The starting design is a 119-residue nanobody that rests its CDR2 loop across the strands of a bacterial HicB-like antitoxin domain, with support from its framework and CDR3. All structures and binding outcomes described here are computational estimates, and none has been measured.

Target sequence: MPHYIAIVHKDDSSAYGISFPDLPGCFSAADGEGEILPNAMEALELYFEDVSDHPAPKGIEEVRAMPQIAADLTSGAYLIAVPYRFNGGKSQRVNITLPKGLLRLIDEEAARRKMTRSAFIGQAAEREVLE

Starting nanobody: QVQLQESGGGLVQPGGSLRLSCAASGFTFSKYIMSWVRQAPGEGREWVSTIFWSGRYPYYADSVKGRFTIARDNVKNTLYLLMDSLKSDDTAVYYCARNKPYNPPYDYWGQGTQVTVSS

Modelled complex:
Amino acid sequence: MPHYIAIVHKDDSSAYGISFPDLPGCFSAADGEGEILPNAMEALELYFEDVSDHPAPKGIEEVRAMPQIAADLTSGAYLIAVPYRFNGGKSQRVNITLPKGLLRLIDEEAARRKMTRSAFIGQAAEREVLE
Amino acid sequence: QVQLQESGGGLVQPGGSLRLSCAASGFTFSKYIMSWVRQAPGEGREWVSTIFWSGRYPYYADSVKGRFTIARDNVKNTLYLLMDSLKSDDTAVYYCARNKPYNPPYDYWGQGTQVTVSS
Repeated sequence: MPHYIAIVHKDDSSAYGISFPDLPGCFSAADGEGEILPNAMEALELYFEDVSDHPAPKGIEEVRAMPQIAADLTSGAYLIAVPYRFNGGKSQRVNITLPKGLLRLIDEEAARRKMTRSAFIGQAAEREVLE
Repeated sequence: QVQLQESGGGLVQPGGSLRLSCAASGFTFSKYIMSWVRQAPGEGREWVSTIFWSGRYPYYADSVKGRFTIARDNVKNTLYLLMDSLKSDDTAVYYCARNKPYNPPYDYWGQGTQVTVSS
């Protein structure tokens, strides 16, 4: 699963600002630390909605070396790695057949994680494809 | 009701300068991320620049970096774009937009102001 590096900063307000050096025009914000990663992930999904071209993400050392980022880091900003799910956000309806016992296990685990059947299957498949 | 009113566009020669302004009303301006987005004839909208709440963190598209300066005045509720070293490729309608972190990424737009760079 690819990760895009985001820079997180906080100015005189209580909100956190989030920007992506690799992704011109991709910005987010969070009121508390707990919302930083979820909001950054949502911003990536929005940025790549209906987009087939995805820039190759830079590594953290490459981003750290960028002059504008280096300046922000000395002012107290920091970097995080934000995972991006490559499926593009749009769902396509498909029909599949699974063994009854396996399907029951999928449904039990999806329910335990508060996910739909489709969301669980998609997440598991994504892990296998990206490895 | 949210209103964004751009001004300051016009005709300039290559290498010239313009300052765009965007007067904001109907919301707490200092709580929002603000952006400039442009649209050339026959083309899609192109992000130009964004500035966070206090004005401390400006960001620019590569095509304008080093030539354009975004600023905001939270007392006057006004967003600015200072454009220097203008090129013919900068010819577009320039829009002021209010950002949000979820779909759609901009919830309010101004009417736009025309910038034309021509010799």

With each chain numbered sequentially, binder Trp47, Thr50, Phe52 and Tyr59 gather around target Phe27, while binder Trp53 covers target Ala15 to Gly17 and Ala29. Binder Ser54 and Tyr59 hydrogen-bond to target Asp11 and Ser19, respectively.

The first round puts glutamine in place of Asn99 and glycine in place of Pro101, both in CDR3. Asn99 has no stable contact, and Pro101 rests on target Ser28. In this model, the pair appears to improve binding, and it is carried forward. Gln99 hydrogen-bonds to the backbone of target Phe27, while binder Tyr102 and Asn103 gain hydrogen bonds to target Ala29 and Ser28. Longer reach and a more flexible loop may both help, but their contributions cannot be separated.

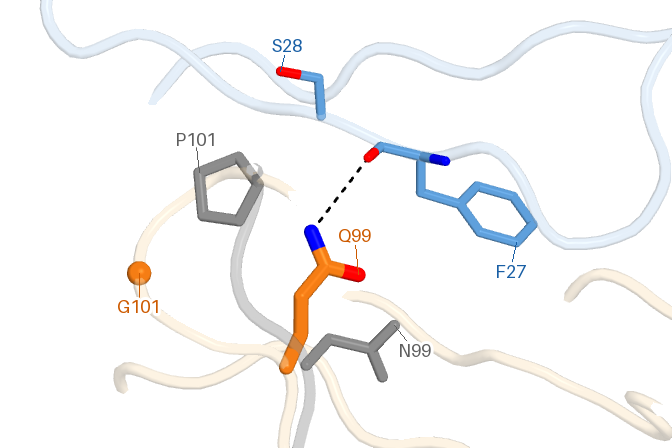
Gln99 and Gly101 (orange) replace asparagine and proline (gray, overlaid on the new pose) near target Phe27 and Ser28 (blue). Each close-up shows one of several predicted models, with close polar atoms joined by dashes; the description keeps to bonds found in a majority of the models.

The next round combines lysine in place of Tyr59 in CDR2 with aspartate in place of Tyr102 in CDR3. Tyr59 contacts target Ser19 and Phe27, while Tyr102 lies along target Ala29 to Asp31 and hydrogen-bonds to Asp31. For predicted binding, the combination is very harmful. No reliable pose emerges. Losing two aromatic rings and placing a negative charge near target Asp31 are plausible causes, though neither mutation can be blamed alone.

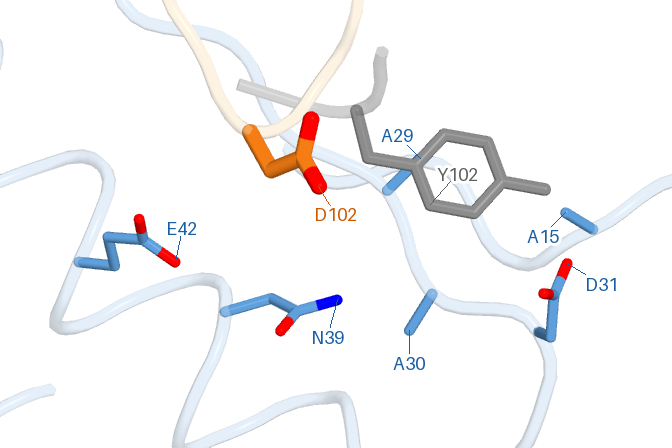
Aspartate in place of Tyr102, overlaid on the parent's pose near target Ala29, Ala30 and Asp31.

Asparagine in place of Tyr57 alters a CDR2 residue that lies against target His9 and Asp11. The prediction places it below the parent. Asn57 hydrogen-bonds to His9 but no longer touches Asp11, suggesting that a small polar group cannot make up for the ring's broad surface.

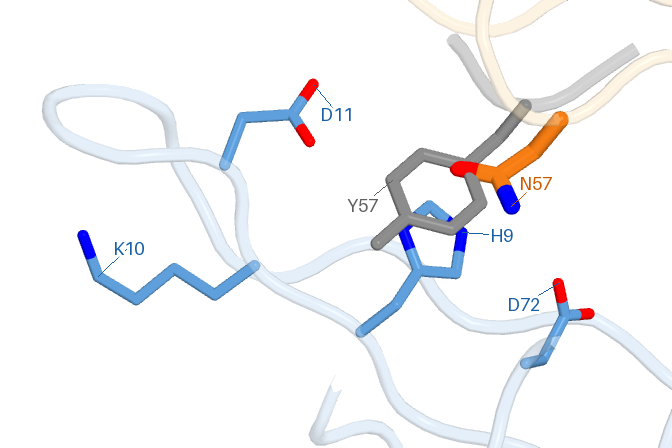
Asparagine in place of Tyr57, with target His9, Lys10, Asp11 and Asp72.

In CDR3, asparagine in place of Pro104 changes a residue that only grazes target Phe27, Ala43 and Leu46. The modelled nanobody appears to bind less well. Asn104 finds no lasting contact, perhaps because a polar amide suits this nonpolar patch less than a rigid proline does.

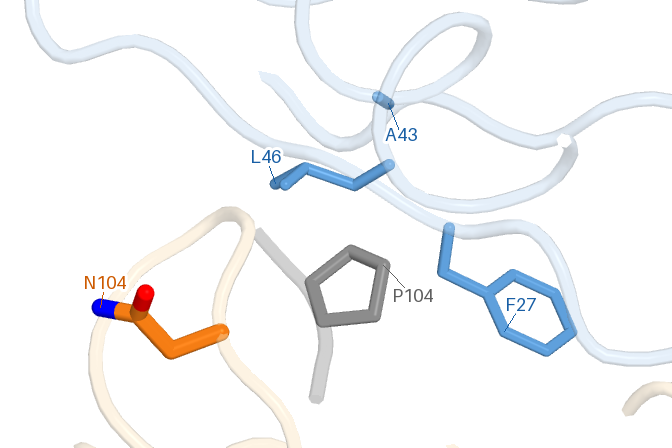
Asparagine in place of Pro104, with target Phe27, Ala43 and Leu46.

Phenylalanine in place of binder Tyr102 removes just the hydroxyl from the side chain that meets target Asp31. The computed effect on binding is strongly detrimental. The ring still covers target Ala29 to Asp31, but the hydrogen bond to Asp31 disappears, as does a backbone hydrogen bond to target Ser28. Packing alone therefore seems insufficient here.

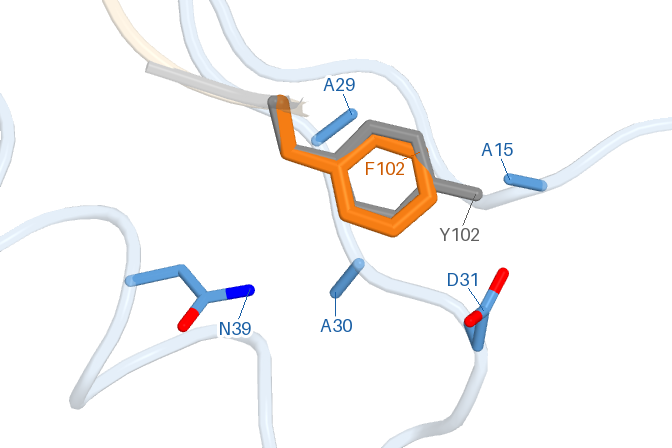
Phenylalanine in place of Tyr102, with target Ala29, Ala30 and Asp31.

Valine in place of the same Tyr102 offers a short, branched side chain to that stretch of the target. This variant is predicted to fall far below the parent. Val102 touches only target Asn39 and keeps none of the tyrosine's contacts, consistent with a need for both reach and a hydrogen-bonding tip.

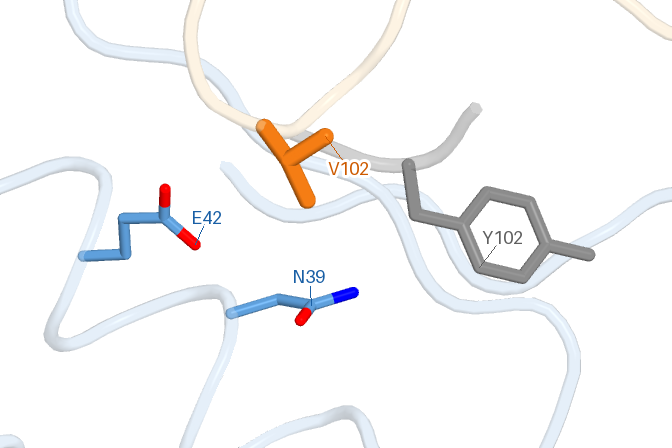
Valine in place of Tyr102, with the parent overlaid on the new pose near target Asn39 and Glu42.

Aspartate in place of binder Gln99 exchanges the amide that bonds to the backbone of target Phe27 for a shorter acid. In the model, binding appears much weaker. Asp99 hardly reaches Phe27, and binder Tyr102 loses target Ala29 and Ala30, although binder Gly101 gains a backbone hydrogen bond to target Ser28. The loop probably depends on a sufficiently long hydrogen-bond donor at position 99.

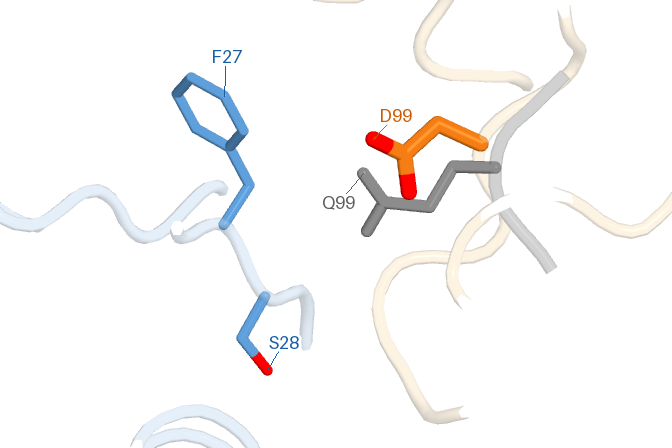
Aspartate in place of Gln99, with target Phe27 and Ser28.

Methionine in place of binder Tyr57 substitutes a flexible chain for the ring beside target His9 and Asp11. For binding, the mutation is expected to be harmful. Met57 retains only His9, and binder Asn103 loses target Ala43. Hydrophobic character apparently does not stand in for a flat ring.

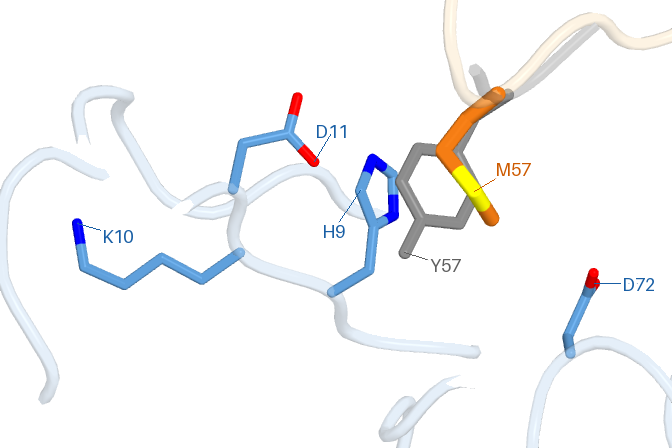
Methionine in place of Tyr57, with target His9 and Asp11.

Phenylalanine in place of Tyr57 takes the hydroxyl off that same ring. The calculation puts it about level with the parent, which keeps its tyrosine. Phe57 touches both target His9 and Asp11, and some CDR3 contacts rearrange. In contrast to position 102, the ring seems to supply most of what matters.

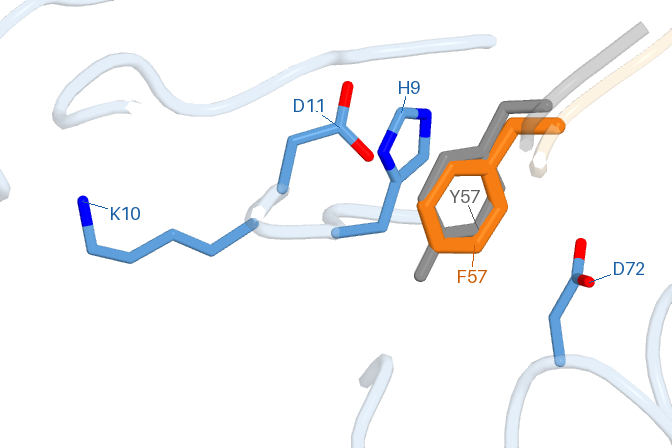
Phenylalanine in place of Tyr57, with target His9 and Asp11.

Isoleucine in place of Tyr106 changes a CDR3 residue with no persistent target contact. In this model, it appears to leave the nanobody worse at binding. Ile106 is no more engaged, but binder Tyr102 and Asn103 lose hydrogen bonds to target Ala29 and Ser28, respectively. The tyrosine may support the shape of the binding loops.

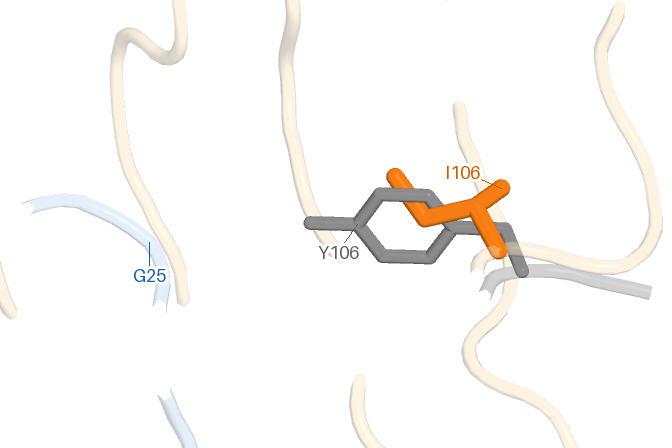
Isoleucine in place of Tyr106, with target Gly25.

Tyrosine in place of Arg56 removes a positive CDR2 side chain that lies against target Asp11. The predicted effect on binding is unfavorable. Tyr56 makes no stable contact, and binder Tyr102 loses target Ala30. Arginine probably serves better because its charge complements the aspartate.

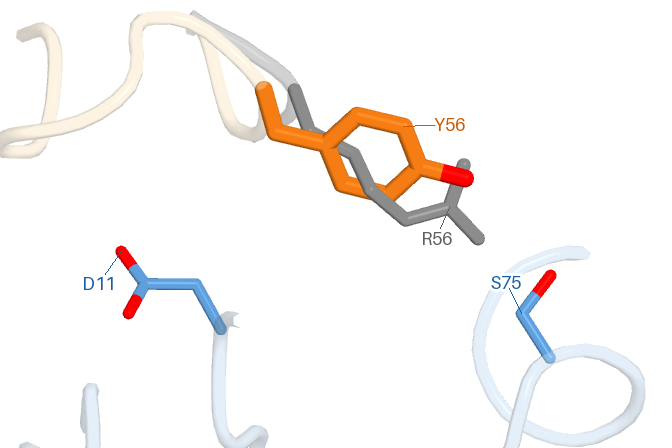
Tyrosine in place of Arg56, with target Asp11 and Ser75.

In CDR1, aspartate in place of Tyr32 adds charge at a position with no regular target contact. The prediction ranks it above the parent, and the mutation is kept. Asp32 also stays clear of the target, and binder Tyr102 loses its backbone hydrogen bond with target Ala29, so the contacts do not explain the gain.

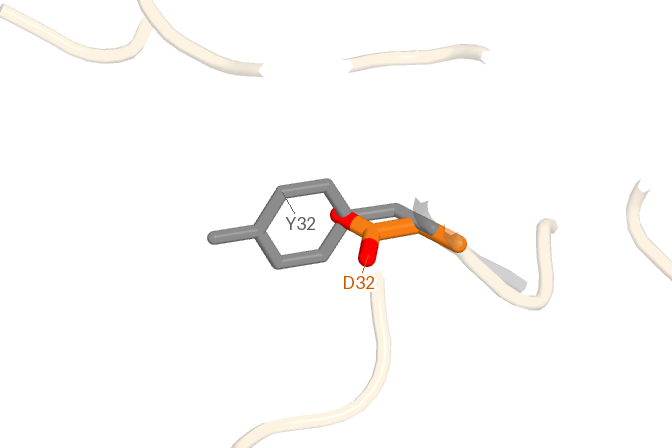
Aspartate in place of Tyr32, with no target residue near enough to draw.

Leucine in place of Pro105 alters a CDR3 residue that likewise has no settled partner on the target. Modelled binding appears stronger, and this variant becomes the parent. Leu105 brushes target Leu46 and binder Pro104 gains target Cys26, while binder Asn103 gives up target Ser28 and Ala43. Replacing one of two consecutive prolines may let the loop settle against this nonpolar surface.

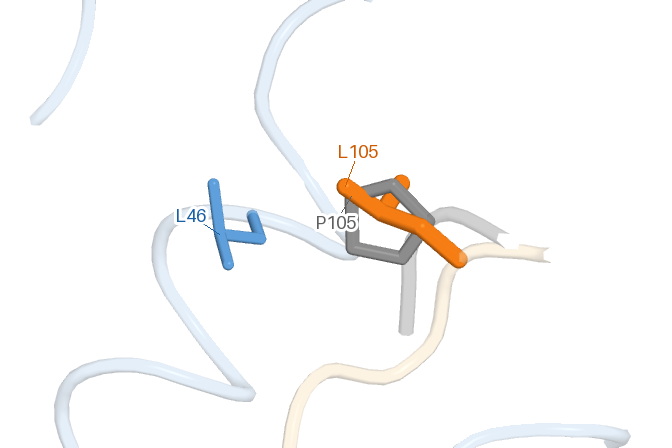
Leucine in place of Pro105, with target Leu46.

Isoleucine in place of Pro58 changes a CDR2 residue whose backbone hydrogen-bonds to target Gln68. For predicted binding, the mutation is essentially inconsequential, and proline stays. Binder Pro104 loses target Leu46, but the bond to Gln68 persists, presumably because it does not involve the binder's side chain.

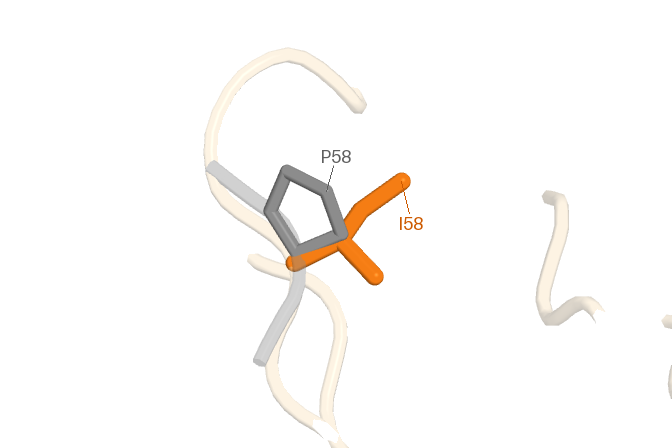
Isoleucine in place of Pro58, shown without target residues.

Glycine in place of binder Tyr106 deletes a side chain that, in the current parent, just skims target Gly25. The calculation places it far below the parent. Gly106 has no lasting contact, and the interface shifts: binder Lys31 gains target Ser13 to Ala15, while binder Trp53 and Ser54 lose hydrogen bonds to target Ser14 and Asp11. These distant changes again suggest a structural role for the tyrosine.

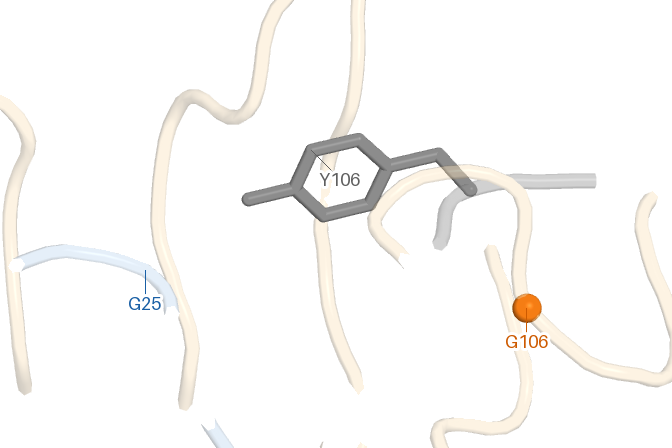
Glycine in place of Tyr106, with target Gly25.

The best design overall carries Asp32, Gln99, Gly101 and Leu105. It is predicted to bind far better than the starting nanobody, through a confidently modelled interface.

Final nanobody: QVQLQESGGGLVQPGGSLRLSCAASGFTFSKDIMSWVRQAPGEGREWVSTIFWSGRYPYYADSVKGRFTIARDNVKNTLYLLMDSLKSDDTAVYYCARQKGYNPLYDYWGQGTQVTVSS

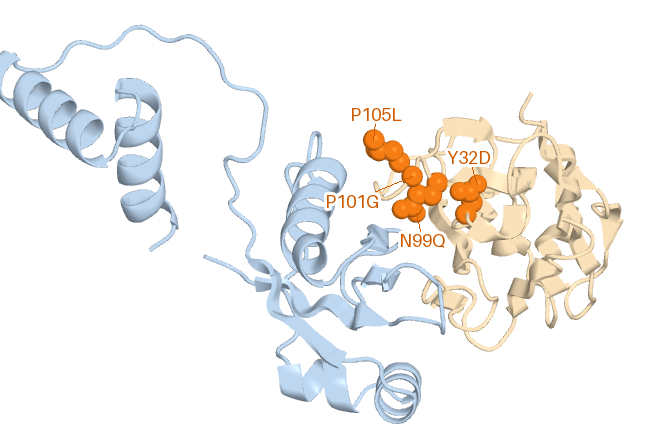
The final complex, with the target pale blue, the binder pale orange and the mutated side chains as orange spheres.

The predictions favor a binder that surrounds target Phe27 with aromatic residues at positions 47, 52 and 59 and lays Trp53 alongside, although none of these is tested alone. In CDR2, they favor an aromatic ring at 57 against target His9 and arginine at 56, which in the final design forms a salt bridge with target Asp11. In CDR3, they favor glutamine at 99 to reach the target backbone, tyrosine at 102 to hydrogen-bond to target Asp31, and nonpolar Pro104 and Leu105 near target Leu46. They argue against a short acid at 99, losing the hydroxyl at 102, a polar amide at 104, or shrinking Tyr106, which appears to matter despite scarcely meeting the target.